Designing a minibinder against a Planctomycetota phosphoesterase

The target is a phosphoesterase from Planctomycetota: MKIGVVSDTHGHTLGTLAAARMLESLELKTVLHCGDIGSTEIPQLLAQFDMHYVTGNVDYDRAALGEAIERLGQHFYGRFGEIELAGRKIALLHSDDHLRFREVQLSGQYDLVCYGHTHQRLIEFQGKTMVLNPGAIYRASPHSIAMVDLATMEAEIIPL

The starting binder is: DIIFDLRDDLRQMQRFLRQGELPFPHNIRQFKARLDSDERYLREEIAETTSERNRRSYQRQLRELFVIRREFEDVERRSQ

Here is the predicted structure of the unmutated complex.
């Protein structure tokens, strides 16, 4: 099972549409969003995907975002998501809480930790755990997404 | 928004150091890269905006970013 990972859309329509086209071209159906969604329009632009969302530090109206996401039949976890896909345990968070982020990385409980916030791409391991930042849809050079093969635990950063 | 987020992250790293702990290497590297990216963004906005009010706001943010960068250099030294 291959999944997409995106983050930090910040309400930017054109960047989000570019990400959607790349996700389509890669034939990805399940996609994680690591927060800083930025507006209720973003979930609508990504409605074709089986989306999983957390909120970031700029997502002030969490109730409105949650309602918009759930109305589309998608998944909303608030600040922190624990997701099981293809037998892999995945943590999804924004990481603006440094203590929570450290605890999640060191716990040994996860195969994958997906985060955002910094707008900086990263694929690294903490013990067995892959720690992944897909980069950002907004305010990055280049903008990027990620793809993860959950069968092999291999990942790729894909520039847009 | 940029400056507030940078200061909040910096304060969290400084808190670890005050407690006798080291910030995570990921946080240090990512923050350094974030400072460079945000500086580039602010300089581009200063160059492109036609609004004097917006230009002055971006210039203030750029000055604050350099203060943050100097404080972060202390965090880097103390984390080595």
């Amino acid at each position: 099972m291959k999944i997409g990972v995106v983050s930090d859309t910040h309400g930017h329509t054109l960047g989000t549409l570019a990400a959607a086209r790349m996700l389509e071209s890669l034939e990805l159906k399940t996609v994680l969003h690591c927060g800083d969604i930025g507006s209720t329009e973003i979930p609508q632009l990504l409605a074709q995907f089986d989306m999983h969302y957390v909120t970031g530090n700029v997502d002030y109206d969490r109730a409105a975002l949650g309602e918009a996401i759930e109305r589309l039949g998608q998944h909303f976890y608030g600040r922190f998501g624990e997701i099981e896909l293809a037998g892999r345990k995945i943590a999804l968070l924004h990481s603006d809480d440094h203590l929570r982020f450290r605890e999640v990385q060191l716990s040994g409980q996860y195969d994958l930790v997906c985060y955002g916030h910094t707008h900086q791409r990263l694929i690294e391991f903490q013990g067995k755990t892959m720690v992944l930042n897909p980069g950002a849809i907004y305010r990055a050079s280049p903008h990027s997404i990620a793809m993860v093969d959950l069968a092999t635990m291999e990942a790729e950063i894909i520039p847009l | 928004d940029i400056i507030f987020d940078l200061r909040d992250d910096l304060r969290q790293m400084q808190r670890f150091l005050r407690q006798g702990e080291l910030p995570f290497p990921h946080n240090i590297r990512q923050f350094k890269a974030r400072l460079d990216s945000d500086e580039r963004y602010l300089r581009e906005e200063i160059a492109e905006t036609t609004s004097e009010r917006n230009r002055r706001s971006y210039q203030r943010q750029l000055r604050e970013l350099f203060v943050i960068r100097r404080e972060f250099e202390d965090v880097e030294r103390r984390s080595q």

All structures and changes in binding described here are computed predictions, not measurements.

The first variant of the binder is F16I+E21I+N27Q. F16, in helix 1, rests against target H98, L99 and R102, loop residue E21 forms a salt bridge with that arginine, and N27, in helix 2, grazes target H98 and F101. As long as these mutations are included, the binder is predicted to far outbind the starting design. I16 only brushes target L99, I21 lies against target R102, and Q27 remains peripheral. The salt bridge appears dispensable, but the contacts do not explain so large a gain. This variant becomes the parent sequence.

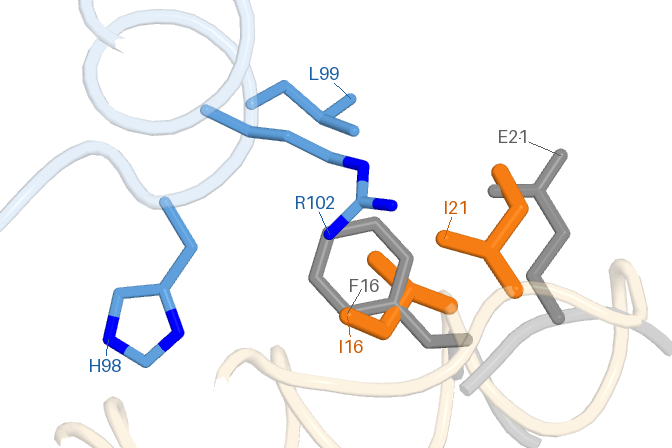
F16I and E21I beside target H98, L99 and R102, with old side chains gray, new ones orange and target residues blue. Each close-up shows one of several predicted models, with close polar atoms joined by dashes; the text follows the consensus of the predictions, so the two can differ.

In M13F+H26L+F31Q, M13 of helix 1 initially grazes target H98. In helix 2, H26 touches target F101 and L122 and hydrogen-bonds to Q105, while F31 has no steady contact. With these mutations in place, the binder is expected to outperform the parent sequence. F13 settles against target H98, and L26 meets target F101, L122 and V131. Better nonpolar packing may explain the gain, though no mutation is isolated. All three are carried forward.

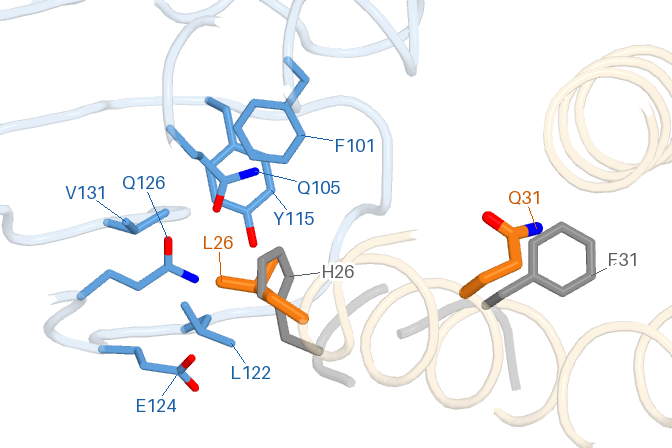
H26L and F31Q, with target F101, Q105, L122 and V131.

F24L changes a loop residue lying against target R102, Q105 and L106. The model suggests that it leaves affinity higher than before. Leucine keeps those partners, while binder I21, L26 and Q27 gain contacts with target L99, E124 and R102, respectively. The smaller side chain may let its neighbors sit closer. F24L joins the parent sequence.

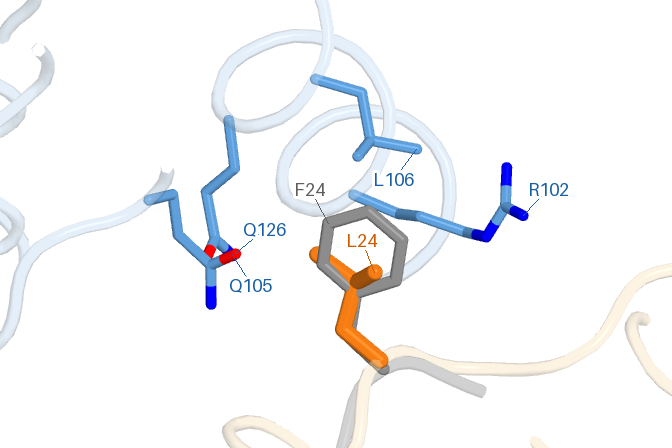
F24L beside target R102, Q105 and L106.

A33K lengthens a helix 2 residue that touches target Q120. From what the model says, it likely has little effect on binding. Lysine touches the same glutamine and finds no charged partner, so A33 stays.

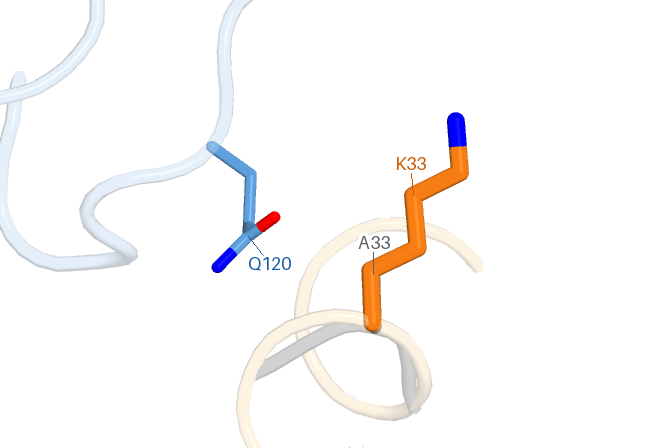
A33K beside target Q120.

Next is L22I+A33L+R34M. The backbone of loop residue L22 hydrogen-bonds to target R102, and A33 touches target Q120. R34, in helix 2, hydrogen-bonds to target H117, touches T118 and sits near the like-charged R139. Predicted binding with these mutations holds, and they are not kept. I22 and L33 preserve the old contacts, while M34 retains only target T118. Relief of charge repulsion may offset the lost hydrogen bonds.

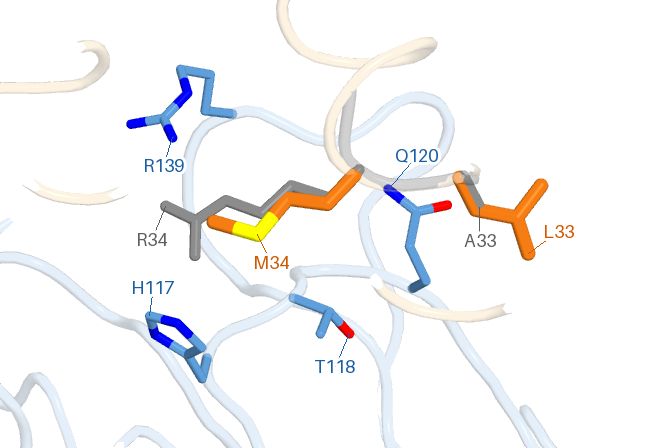
R34M and A33L, with target H117, T118, Q120 and R139.

I21V+L24Y+A33Q alters the contacts of I21 with target L99 and R102, L24 with target R102, Q105 and L106, and A33 with target Q120. Provided these mutations are present, the binder's hold is expected to loosen. V21 loses target L99, and Y24 trades target R102 for a hydrogen bond to Q126. The loop probably fits less snugly, and the parent sequence stands.

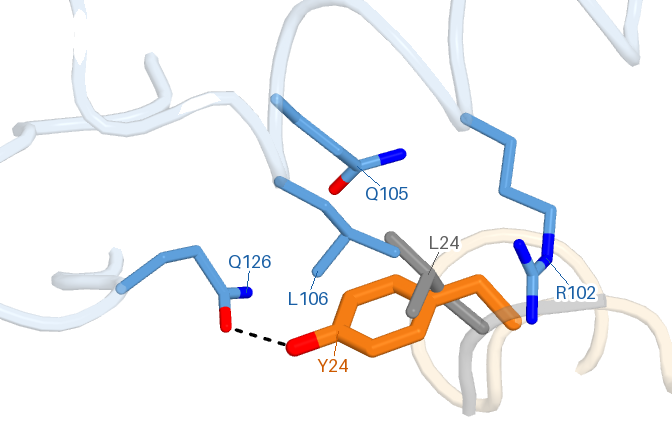
L24Y beside target R102, Q105, L106 and Q126.

I21E+L24F+L26H restores starting residues where I21 and L24 cover the target helix from L99 to L106, and L26 contacts target F101, L122, E124 and V131. As long as these reversions are included, the binder is predicted to underperform the parent sequence. The salt bridge to target R102 and hydrogen bond to Q105 return, but contacts with target L99 and V131 disappear. This surface seems to reward aliphatic packing over those polar bonds.

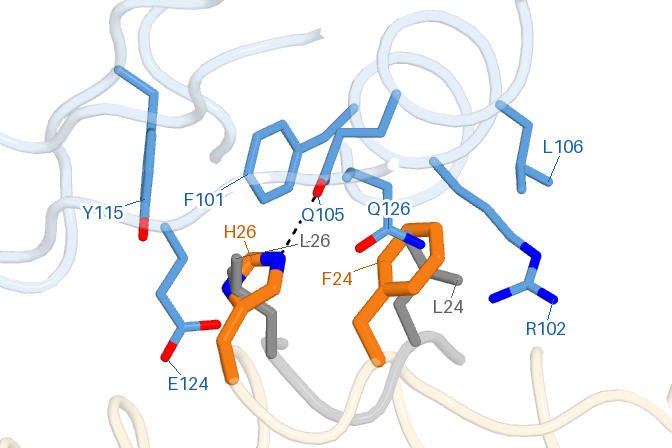
L26H and L24F, with target F101, R102, Q105 and L106.

Q30F replaces a helix 2 glutamine that hydrogen-bonds to target Y115, T118, N133 and the Q120 backbone. With Q30F in place, the modelled binder falls far short of the parent sequence. The ring loses those bonds and takes over target F101 and L122 from binder L26. It probably both strands polar groups and crowds out a well-placed neighbor.

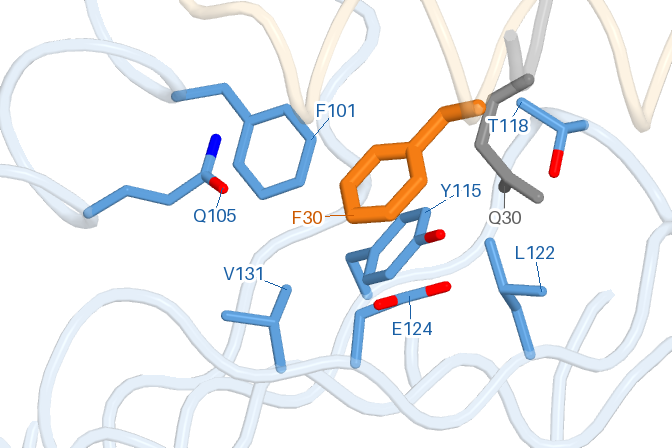
Q30F among target F101, Y115, T118 and L122.

D5Y+D9H+Q12W changes helix 1, where D5 hydrogen-bonds to target N57, D9 to target H98 and H117, and Q12 to the target backbone at D96 and H98. The model suggests that this leaves affinity far lower than before. No reliable binding arrangement emerges. Bulky rings may disrupt the polar network, but their separate effects are unknown.

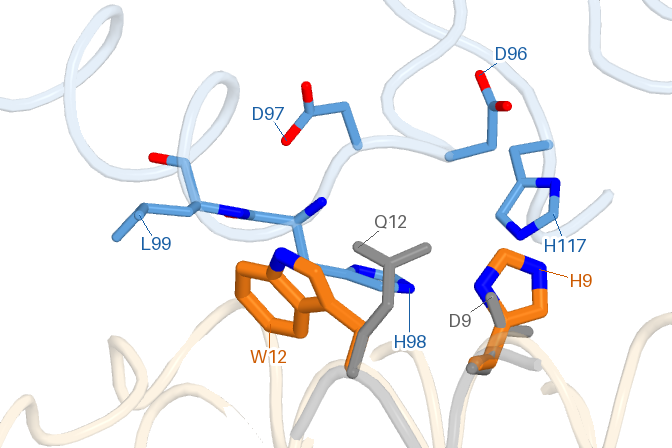
D9H and Q12W overlaid on the parent's pose, with target D96, H98 and H117.

Q30F+S37N+Y41D combines replacement of the hydrogen-bonding Q30 with mutations farther along helix 2, where S37 skims target Q120 and Y41 leans on target R139. From what the model says, the combination likely diminishes binding greatly. N37 contacts target Q120 and D41 forms a salt bridge with target R139, but F30 again displaces binder L26. Judging by its effect alone, Q30F could account for the loss.

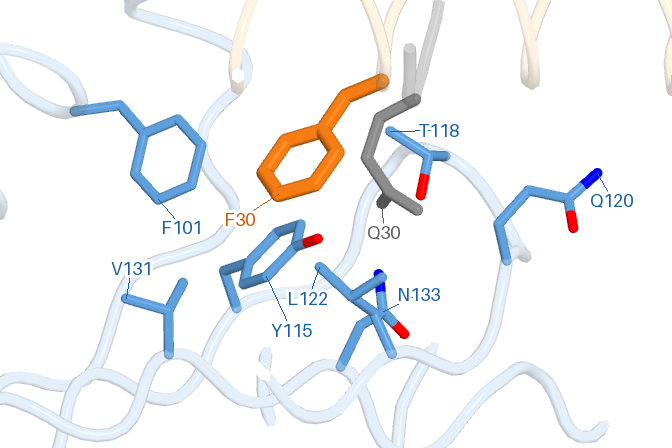
Q30F, with target Y115, T118, Q120 and N133.

L26F+Q27R+A33K enlarges three helix 2 residues. L26 occupies the patch around target L122, Q27 hydrogen-bonds to the target H98 backbone and touches F101 and R102, and A33 meets target Q120. Predicted binding with these mutations worsens sharply, and the binder cannot be placed with confidence. Since A33K alone is neutral, crowding at binder position 26 or 27, or repulsion between binder R27 and target R102, is a likelier cause.

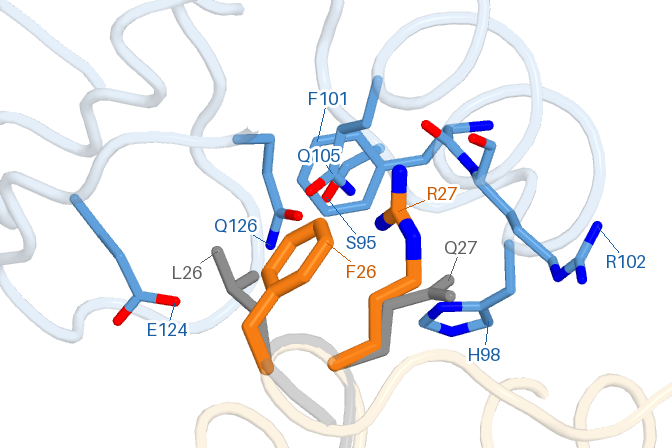
L26F and Q27R overlaid on the parent's pose, with target H98, F101 and R102.

L24R+L26A+A33D replaces the leucines facing target L106 and L122, respectively, and the alanine beside target Q120. Provided these mutations are present, the binder's hold is predicted to loosen greatly. R24 gains a salt bridge with target E124 and a hydrogen bond to Q126, and D33 still meets target Q120, but A26 hardly reaches the surface. The new polar bonds apparently cannot replace the lost packing.

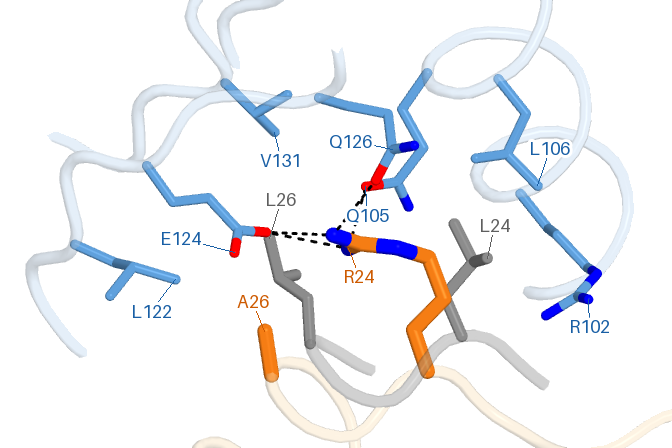
L24R and L26A, with target L106, L122, E124 and Q126.

I21V+L24I+Q27V changes three residues that surround target R102, including the glutamine bonded to the target H98 backbone. With all three included, the binder is expected to trail the parent sequence by a wide margin. It docks differently, against target T13, L14, L17, R21 and L45. The move probably reflects a poorer fit at the original site.

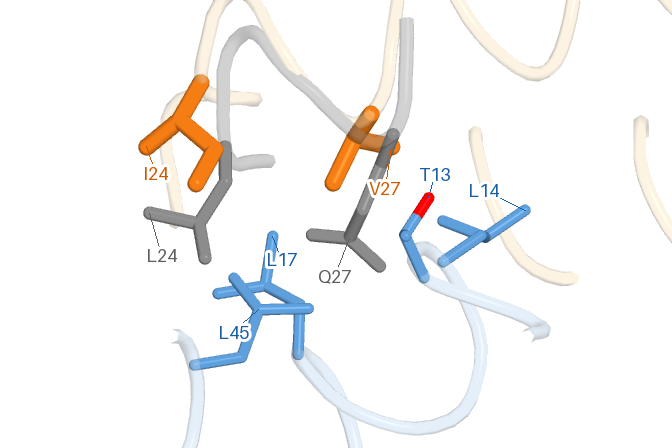
Q27V and L24I, with the parent laid onto the variant's pose beside target T13, L14, L17 and L45.

D5E extends the helix 1 aspartate that hydrogen-bonds to target N57. With D5E in place, the binder roughly matches the parent sequence in predicted affinity. Glutamate keeps the bond but approaches the like-charged target D36. The extra reach seems to offer nothing, so D5 stays.

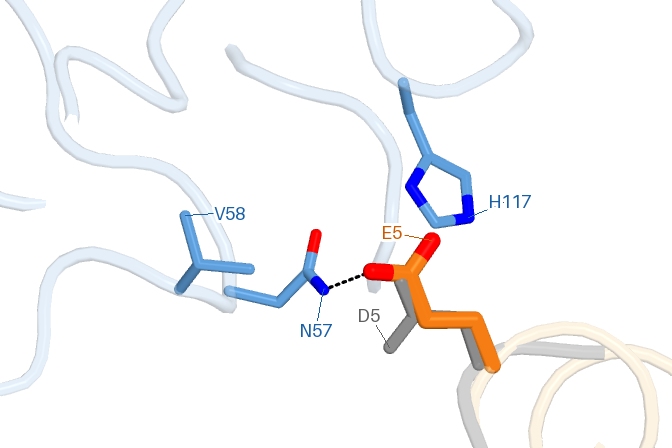
D5E beside target N57, V58 and H117.

I2V+F13W+R29E alters I2 and F13 of helix 1, which touch target R139 and H98, respectively, and R29 of helix 2, which forms a salt bridge with target E124. The model suggests that this leaves affinity much lower. V2 and W13 keep their partners, E29 loses the bridge, and binder D9 and R34 lose some contact with target H117. The charge reversal is a plausible cause, though tryptophan's bulk may contribute.

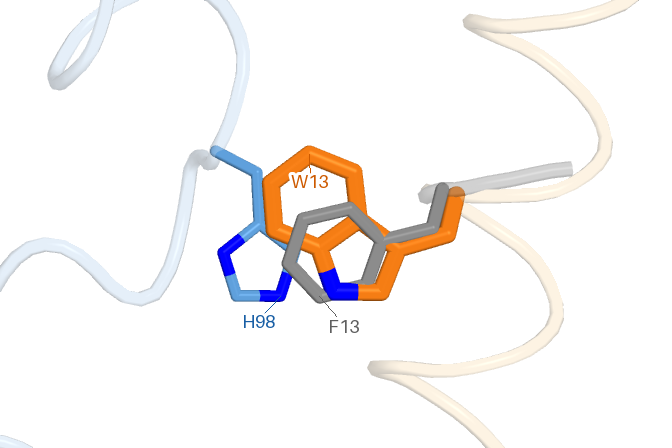
F13W beside target H98.

I16Q puts a polar residue where helix 1 contacts target H98 and L99. From what the model says, binding likely stays about the same. Q16 still touches target L99, suggesting a tolerant position, and I16 is retained.

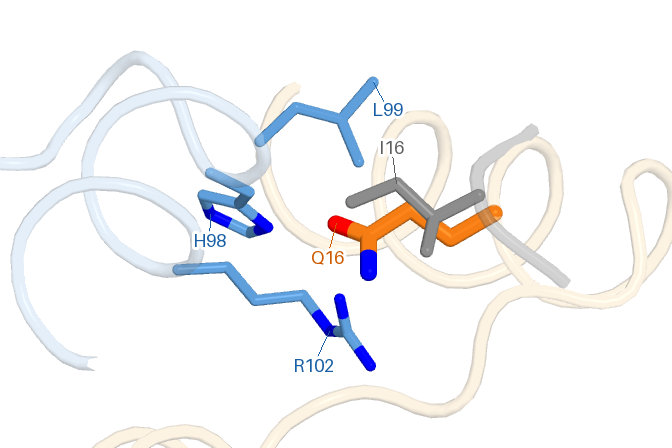
I16Q beside target H98, L99 and R102.

Q27F+R29Y+R34Y replaces helix 2 residues that bond to the target's H98 backbone, E124 and H117, respectively. Computed binding with these mutations worsens greatly, and no dependable complex is predicted. Lost polar bonds and added bulk may both matter, although the earlier variant containing R34M suggests that the bonds of binder R34 are dispensable.

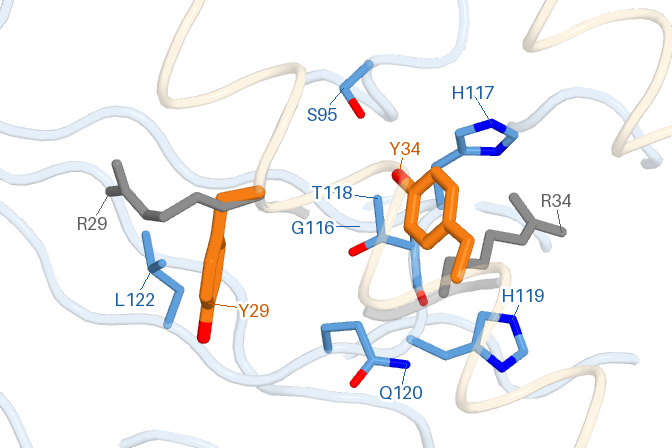
R34Y and R29Y overlaid on the parent's pose, with target H117, T118, Q120 and L122.

The best design overall is M13F+F16I+E21I+F24L+H26L+N27Q+F31Q, which has a confidently modelled interface and is predicted to bind far better than the start: DIIFDLRDDLRQFQRILRQGILPLPLQIRQQKARLDSDERYLREEIAETTSERNRRSYQRQLRELFVIRREFEDVERRSQ

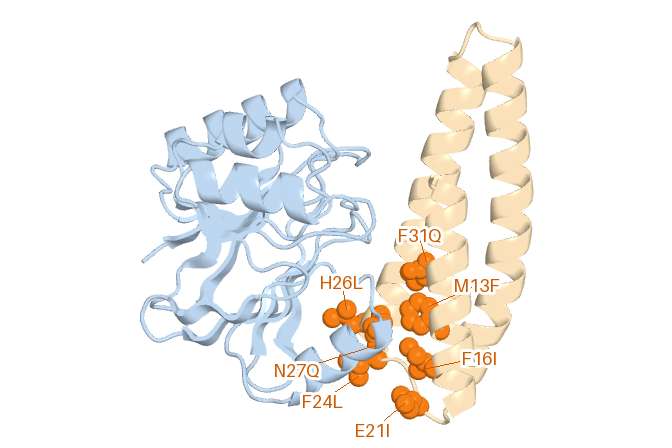
The final complex, with the target pale blue, the binder pale orange and mutated side chains as orange spheres.

The predictions favor medium-sized aliphatic side chains in the binder's loop and early helix 2: I21 against target L99 and R102, L24 against target R102, Q105 and L106, and L26 against target F101, L122 and V131. Of these, only leucine over phenylalanine at position 24 is tested alone. In helix 1, F13 adds contact with target H98.

They also favor keeping the binder's polar anchors, most clearly Q30, bonded to target Y115, T118 and N133. Combined mutations suggest keeping an acid at position 5 for target N57, D9 for target H98 and H117, Q12 and Q27 for the target backbone, and R29 for target E124. Binder positions 16 and 33 appear more forgiving. The predictions argue against aromatic rings in place of the polar anchors, much larger or smaller residues at position 26, a negative charge at position 29, and trading close nonpolar packing for salt bridges.